The surface covered by this binder was a patch of strands and loops on thiamine diphosphokinase from Globicatella, with a mix of charged side chains, exposed backbone and nonpolar spots. The binder was a nanobody of 125 residues.

Target sequence: MAKVIICAGGPNPALDHLRIKEEDILIGVDHGAYRLIKAGFTLTHAFGDFDSVSASELVFIEENTQTLHRYPSEKDDTDLQLALLYVLEHYSQYETIAIYGALGGGGRVDHFLANIWLVLEPRFENIVEKLHFIETQHQARFYQPGHHQLLNPSQAKYLSIISLTPVSSWQIKGAKYNLPATDFKTPTALISNEFITNRPTIELSFTKGMISVLWVQDDH

Starting nanobody: QVQLQESGGGLVQPGGSLRLSCAASGFDVDDYFMSWVRQAPGEGREWVSYISEIGPYTYYADSVKGRFTIARDNVKNTLYLLMDSLKSDDTAVYYCARHGTPNGSSSSEDDAFVWGQGTQVTVSS

Predicted starting complex, target first:
């Protein structure tokens, strides 16, 4: 199954263990395109205004990218949103969209907030649960109503479960800090939960709303 | 069609070694969270080890840490569990498991994973 992989322009993307298969779709956004090519990859697409890259960096991107999509800096959508819209319009055979360099430490907080909130847009409804933001110090996924088994693939120290909306019948089982089925009338952050020893999953369920989950590594 | 087939179990003396294999078909093992789970007679399931679909992250239960190693071979599309310094307490049926969906949505742990048939490991003198 093909993967969609996007590297956005934020600093220090966690590319060290990135593996690309022939069928995968590799996308660079802004300076993320340059970082992917420097790491030895050839891009399927690059998106952005590229104002943050030098002229030599832009030539390098053009030479190692199948299709370059250049937009003015003054536009309604971010370059990441434009890349996601393009994926929605032109591809249908993927189960995951991995996004690097969008939620990393050392980046702009306003970009972080904008990237989190894109999952609330109705136009992205069908890909919300396919999104996987991957950074050195944390990862994020997003969940629609249902019953979910959360794993700890990065062996994160903390699991923060944060609603982006009001949530109905929010329940957490099998964690260090459990939650009986509870309604929250406002967006609520239940941070720094933990997986317990010898239990690989935490159960998360809710009947209305949208919840983000962050796997947070312990800093040194 | 997604399928998992374990092999490599058997009878071994304490202190011995075994290598379990899980041949996968219908998907690539490096795209999914993969686990080894064991069940001794009359006991519940114990997650022994797992390996992430992202990066080299691995997990080991305290009971096997330092003795067992999880690995995968993407060319052969096979998950391995290398077991050293085996003890009688390691006697169990060992199952290979793949996460059922990328987002982990399911109604139970059993529905969250695709399971193999299991291979018996017996450690006795």

Every structure and every effect on binding described here was a computational prediction, and none was measured. Numbering runs sequentially along each chain and follows no antibody scheme. Each variant carried one substitution in the parent, the best design up to that point.

Introduced into the starting binder, A to G at position 112 in CDR3 was a predicted setback for binding. The alanine had rested against target Q149, whereas the variant could not be placed reliably on the target. Glycine removes a methyl group and loosens the backbone, and either effect may have mattered. Alanine stayed.

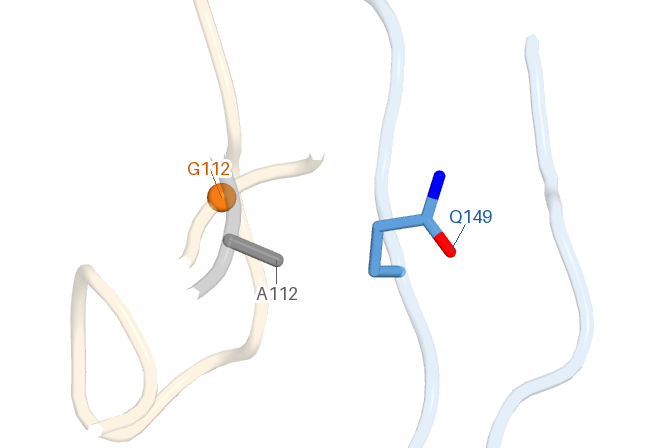
A to G at position 112 near target Q149, with the old side chain gray, the new one orange and target residues blue. The close-ups each come from a single predicted structure, whose polar contacts are dashed; the text goes by what most predictions agree on, which may be fewer bonds.

As I read the prediction, N to R at position 103 in CDR3 was a loss for binding. The asparagine had lain against target E129, so arginine might have seemed a natural charge partner. Yet no dependable binding arrangement emerged, perhaps because the longer side chain did not fit the site. The parent was kept.

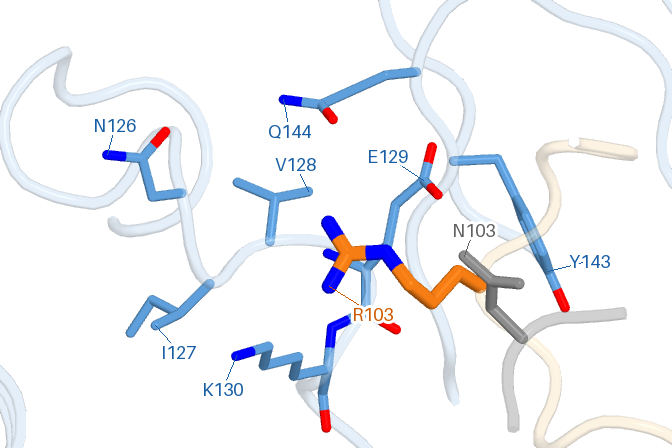
N to R at position 103, laid onto the parent's pose, with target residues including E129, K130 and Y143.

The model suggested that F to E at position 33 in CDR1 left affinity lower than before. The phenylalanine had covered target L151 and P153, and with glutamate the binder's placement became uncertain. A carboxylate is costly to bury against nonpolar side chains, which probably explained the result. Phenylalanine remained.

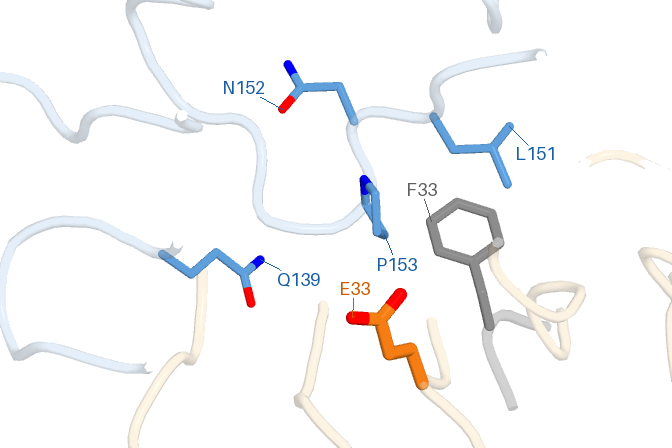
F to E at position 33, with target Q139, L151, N152 and P153.

G to L at position 100 in CDR3 yielded a binder expected to grip the target more firmly than the parent did. Neither residue made a lasting contact with the target, but binder D30 gained a salt bridge and a backbone hydrogen bond to target R19. The benefit was presumably indirect, with leucine restricting a loop that glycine had left flexible. This variant became the parent.

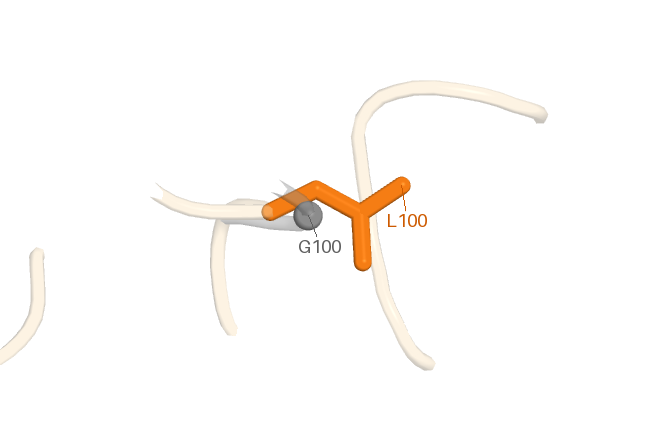
G to L at position 100, with no target residue near enough to draw.

In terms of predicted binding, E to Y at position 53 in CDR2 made the binder inferior to the parent. The glutamate had only grazed target P153, while tyrosine lay against both P153 and H132 and hydrogen-bonded to the latter. These added contacts did not explain the decline, and the substitution was dropped.

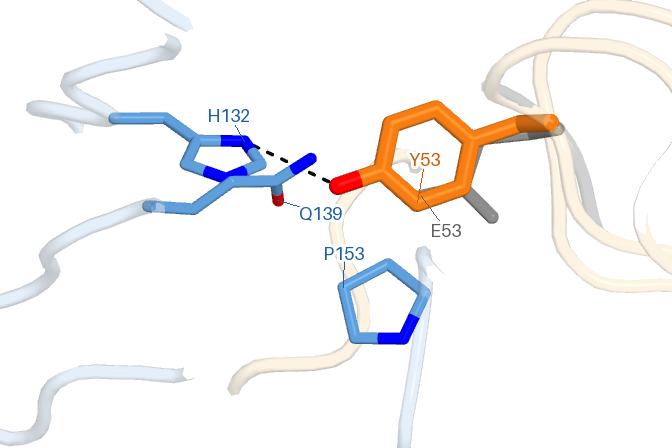
E to Y at position 53, with target H132, Q139 and P153.

Think of H to P at position 99 in CDR3 as a large upgrade to modelled binding. Proline sat against target L151, as histidine had. Around it, binder I54 gained packing with target P153 and binder F113 with target L151, while binder Y50 and N103 lost their packing with target P200 and E129, respectively. Proline's ring constrains the backbone, so it may have held CDR3 in a shape that suited the nonpolar patch. It was carried forward alongside L100.

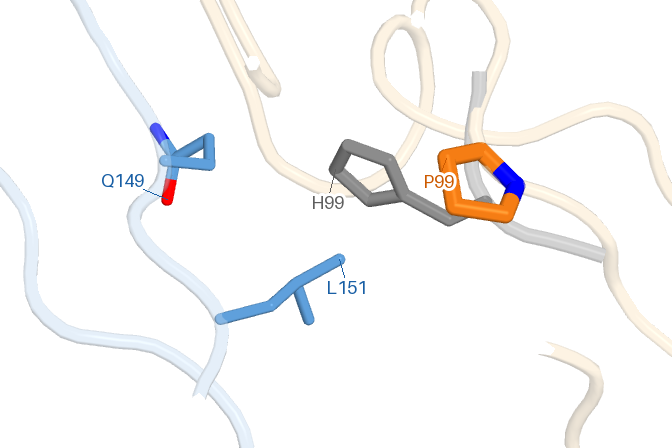
H to P at position 99, with target Q149 and L151.

Introduced into this new parent, I to E at position 54 in CDR2 was a computed setback for binding. Glutamate traded isoleucine's contact with target P153 for a salt bridge to target K3, and binder S52 lost its hydrogen bond to the P153 backbone. The ion pair apparently could not repay the loosened hold on that loop, so isoleucine stayed.

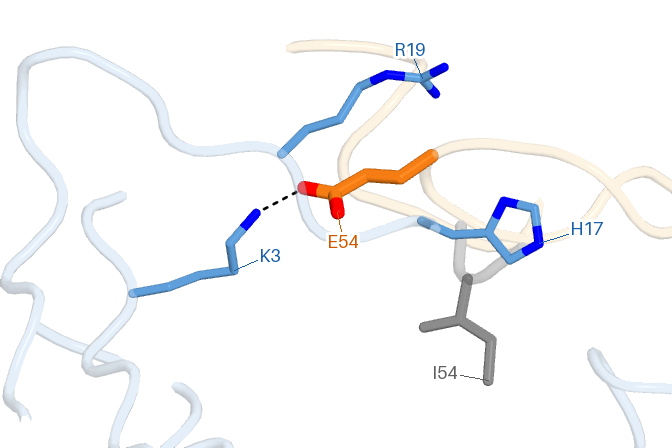
I to E at position 54, with the parent laid onto the new pose, beside target K3, H17 and R19.

The way I see it, G to F at position 104 in CDR3 was a loss for predicted binding. The backbone hydrogen bond with target Q149 survived, and the ring reached target L151 and P153. However, binder I54 shifted from target P153 to I134, and binder Y57 and Y59 lost contacts with target Q155 and the N198 backbone, respectively. The ring may have crowded CDR2 aside, outweighing a new hydrogen bond from the binder's P102 backbone to target R141. Glycine was retained.

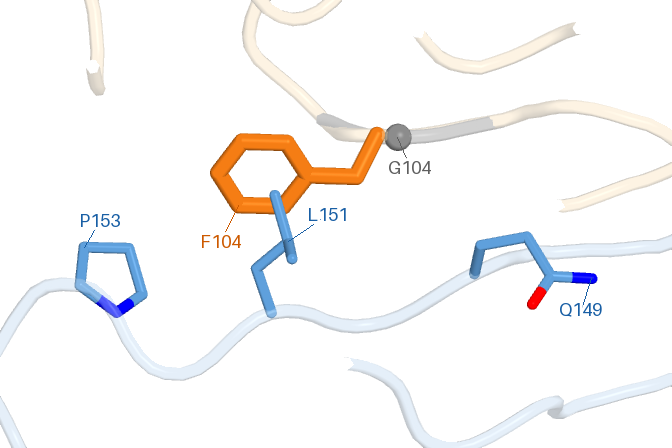
G to F at position 104, with target Q149, L151 and P153.

The model suggested that Y to E at position 59 in CDR2 left affinity higher than before. Tyrosine had hydrogen-bonded to the side chain and backbone of target N198, whereas glutamate merely brushed target Q155. The binder's framework took over: W47 and D62 settled against N198, and D62 hydrogen-bonded to it. Removing the bulky ring plausibly let that target loop approach the framework. E59 joined P99 and L100 in the parent.

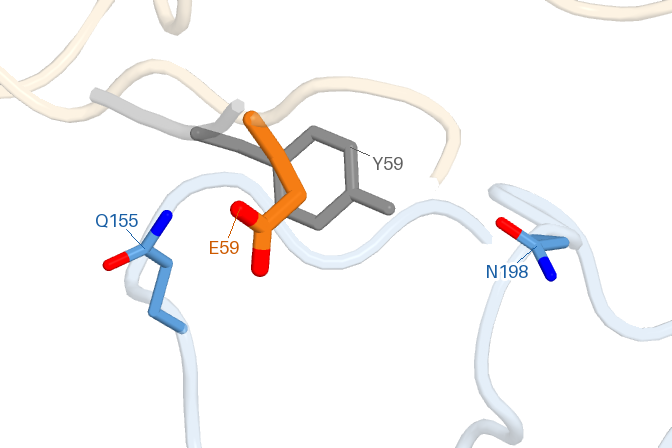
Y to E at position 59, with target Q155 and N198.

S to T at position 108 in CDR3 yielded a binder predicted to grip about as firmly as the parent. Serine had skimmed target H147, and threonine was just as marginal against target Q149. Elsewhere, binder S105 gained a hydrogen bond to target E129 and binder E109 lost its salt bridge to target K173. This peripheral position seemed to tolerate the extra methyl group, but the parent stood.

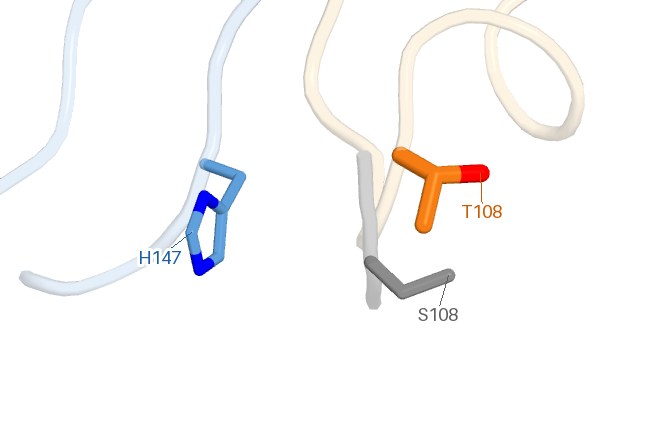
S to T at position 108, with target H147.

In terms of computed binding, E to Y at position 109 in CDR3 put the binder on par with the parent. Glutamate had paired with target K173 while lying near the like-charged target E203. Tyrosine leaned on target T201 instead, and binder S105 again bonded to target E129. Giving up an attraction and a repulsion together may have cost little. The substitution was not adopted.

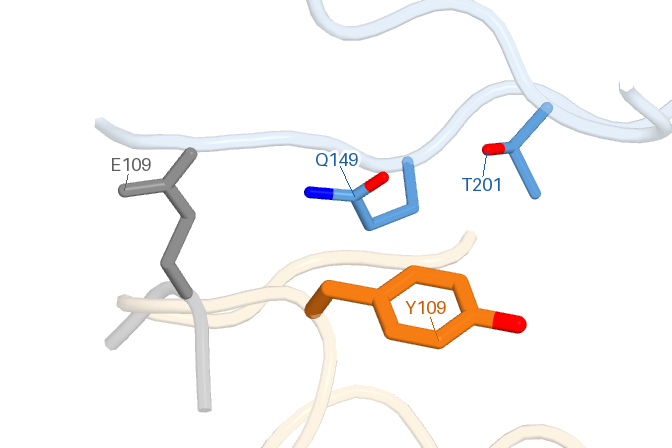
E to Y at position 109, with the parent laid onto the new pose, beside target Q149 and T201.

Think of N to D at position 103 as a downgrade to expected binding. In this parent, asparagine hydrogen-bonded to the backbone of target E129, nestled against target R141 and Y143, and bonded to Y143 through its own backbone. Aspartate formed a salt bridge with R141 but lost both hydrogen bonds, and binder S105 lost its bond to target H148. Aspartate's side chain cannot donate a hydrogen bond, so matching the size was apparently insufficient. Asparagine stayed.

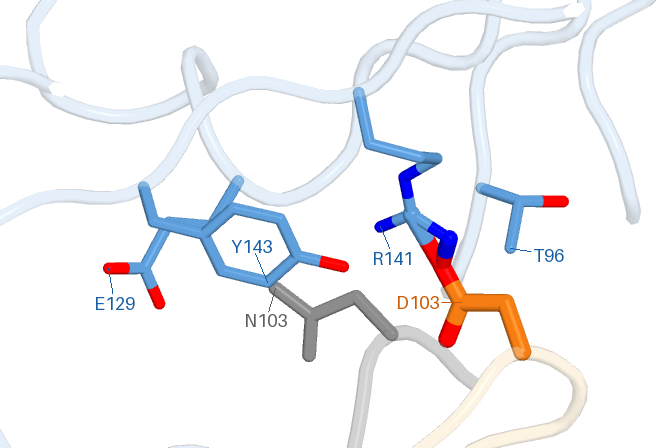
N to D at position 103, with target T96, E129, R141 and Y143.

Introduced into the same parent, D to E at position 28 in CDR1 was a neutral change for predicted binding. Both acids formed a salt bridge with target K21 and sat near the negative target E23, so charge seemed to matter more than length. Glutamate added some packing against K21, while the bridge from binder E109 to target K173 disappeared. The parent was unchanged.

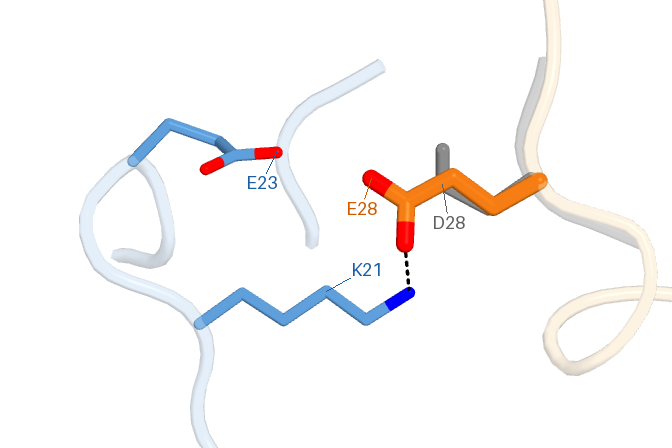
D to E at position 28, with target K21 and E23.

As I read the model, D to I at position 30 in CDR1 was a large loss for binding. Aspartate's salt bridge to target K21 gave way to packing and a backbone hydrogen bond with target R19. New hydrogen bonds from binder E53 and S105 did not compensate. Binder E109 also lost its salt bridge, but that had happened in neutral variants too, making the missing charge beside K21 the likelier cause. Aspartate was kept.

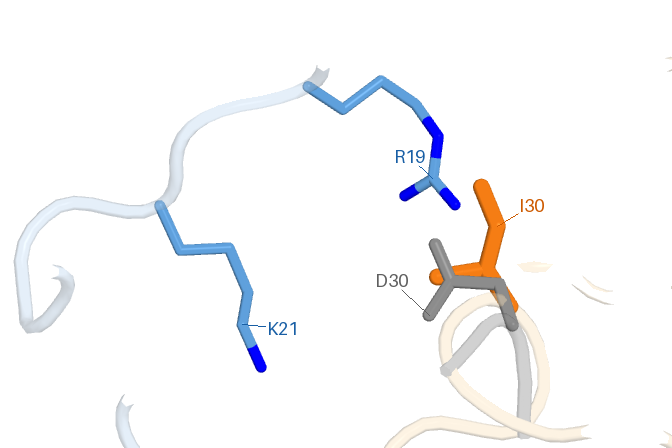
D to I at position 30, with target R19 and K21.

The model suggested that N to W at position 103 left affinity far lower than before. Tryptophan spread across target H132, Q139, R141, P153 and W215 but made neither of asparagine's hydrogen bonds. Binder Y32, W47 and I54 also lost contacts with target E95, N198 and P153, respectively, as though the ring had levered the binder out of position. Together with the arginine and aspartate variants, this pointed to a site suited to a small, neutral amide. The variant was set aside.

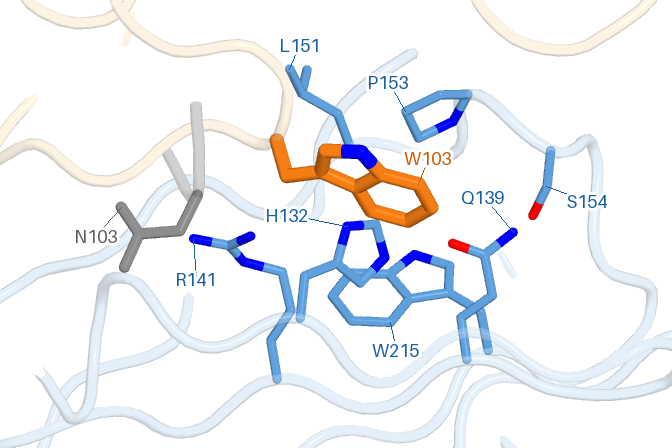
N to W at position 103, with target residues including H132, Q139, R141, P153 and W215.

The best design overall combined Y to E at position 59, H to P at position 99 and G to L at position 100. It was predicted to bind far better than the starting nanobody, and its interface was modelled with confidence.

Final sequence: QVQLQESGGGLVQPGGSLRLSCAASGFDVDDYFMSWVRQAPGEGREWVSYISEIGPYTEYADSVKGRFTIARDNVKNTLYLLMDSLKSDDTAVYYCARPLTPNGSSSSEDDAFVWGQGTQVTVSS

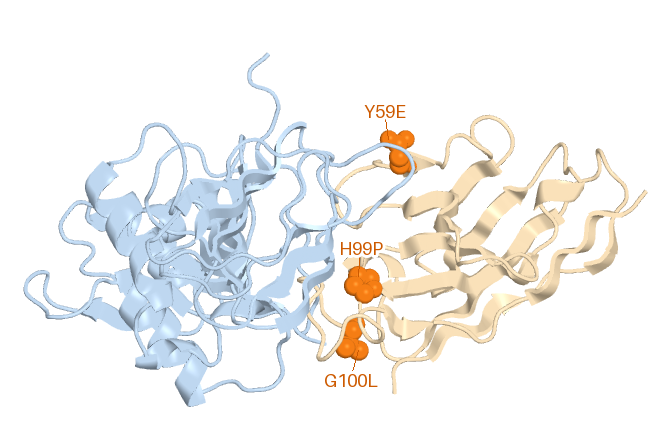
The final complex, with the target pale blue, the binder pale orange and the substituted side chains as orange spheres.

The predictions favored a binder that met each part of this surface with matching chemistry. Acidic side chains at binder positions 28, 30 and 31 faced target K21, with D31 also reaching target K3. Nonpolar binder residues F33, I54 and P99 covered target L151 and P153. In CDR3, asparagine was preferred at 103, glycine at 104 and alanine at 112, while the backbones of G104 and S106 paired with target Q149 and H147. Proline at 99 and leucine at 100 probably helped by shaping that loop, and glutamate at 59 appeared to let framework W47 and D62 engage target N198.

The predictions disfavored putting charge against the nonpolar patch, adding bulk at binder positions 53, 103 or 104, and replacing the acid at 30 with a nonpolar residue. An extra contact was seldom worth disturbing those already in place.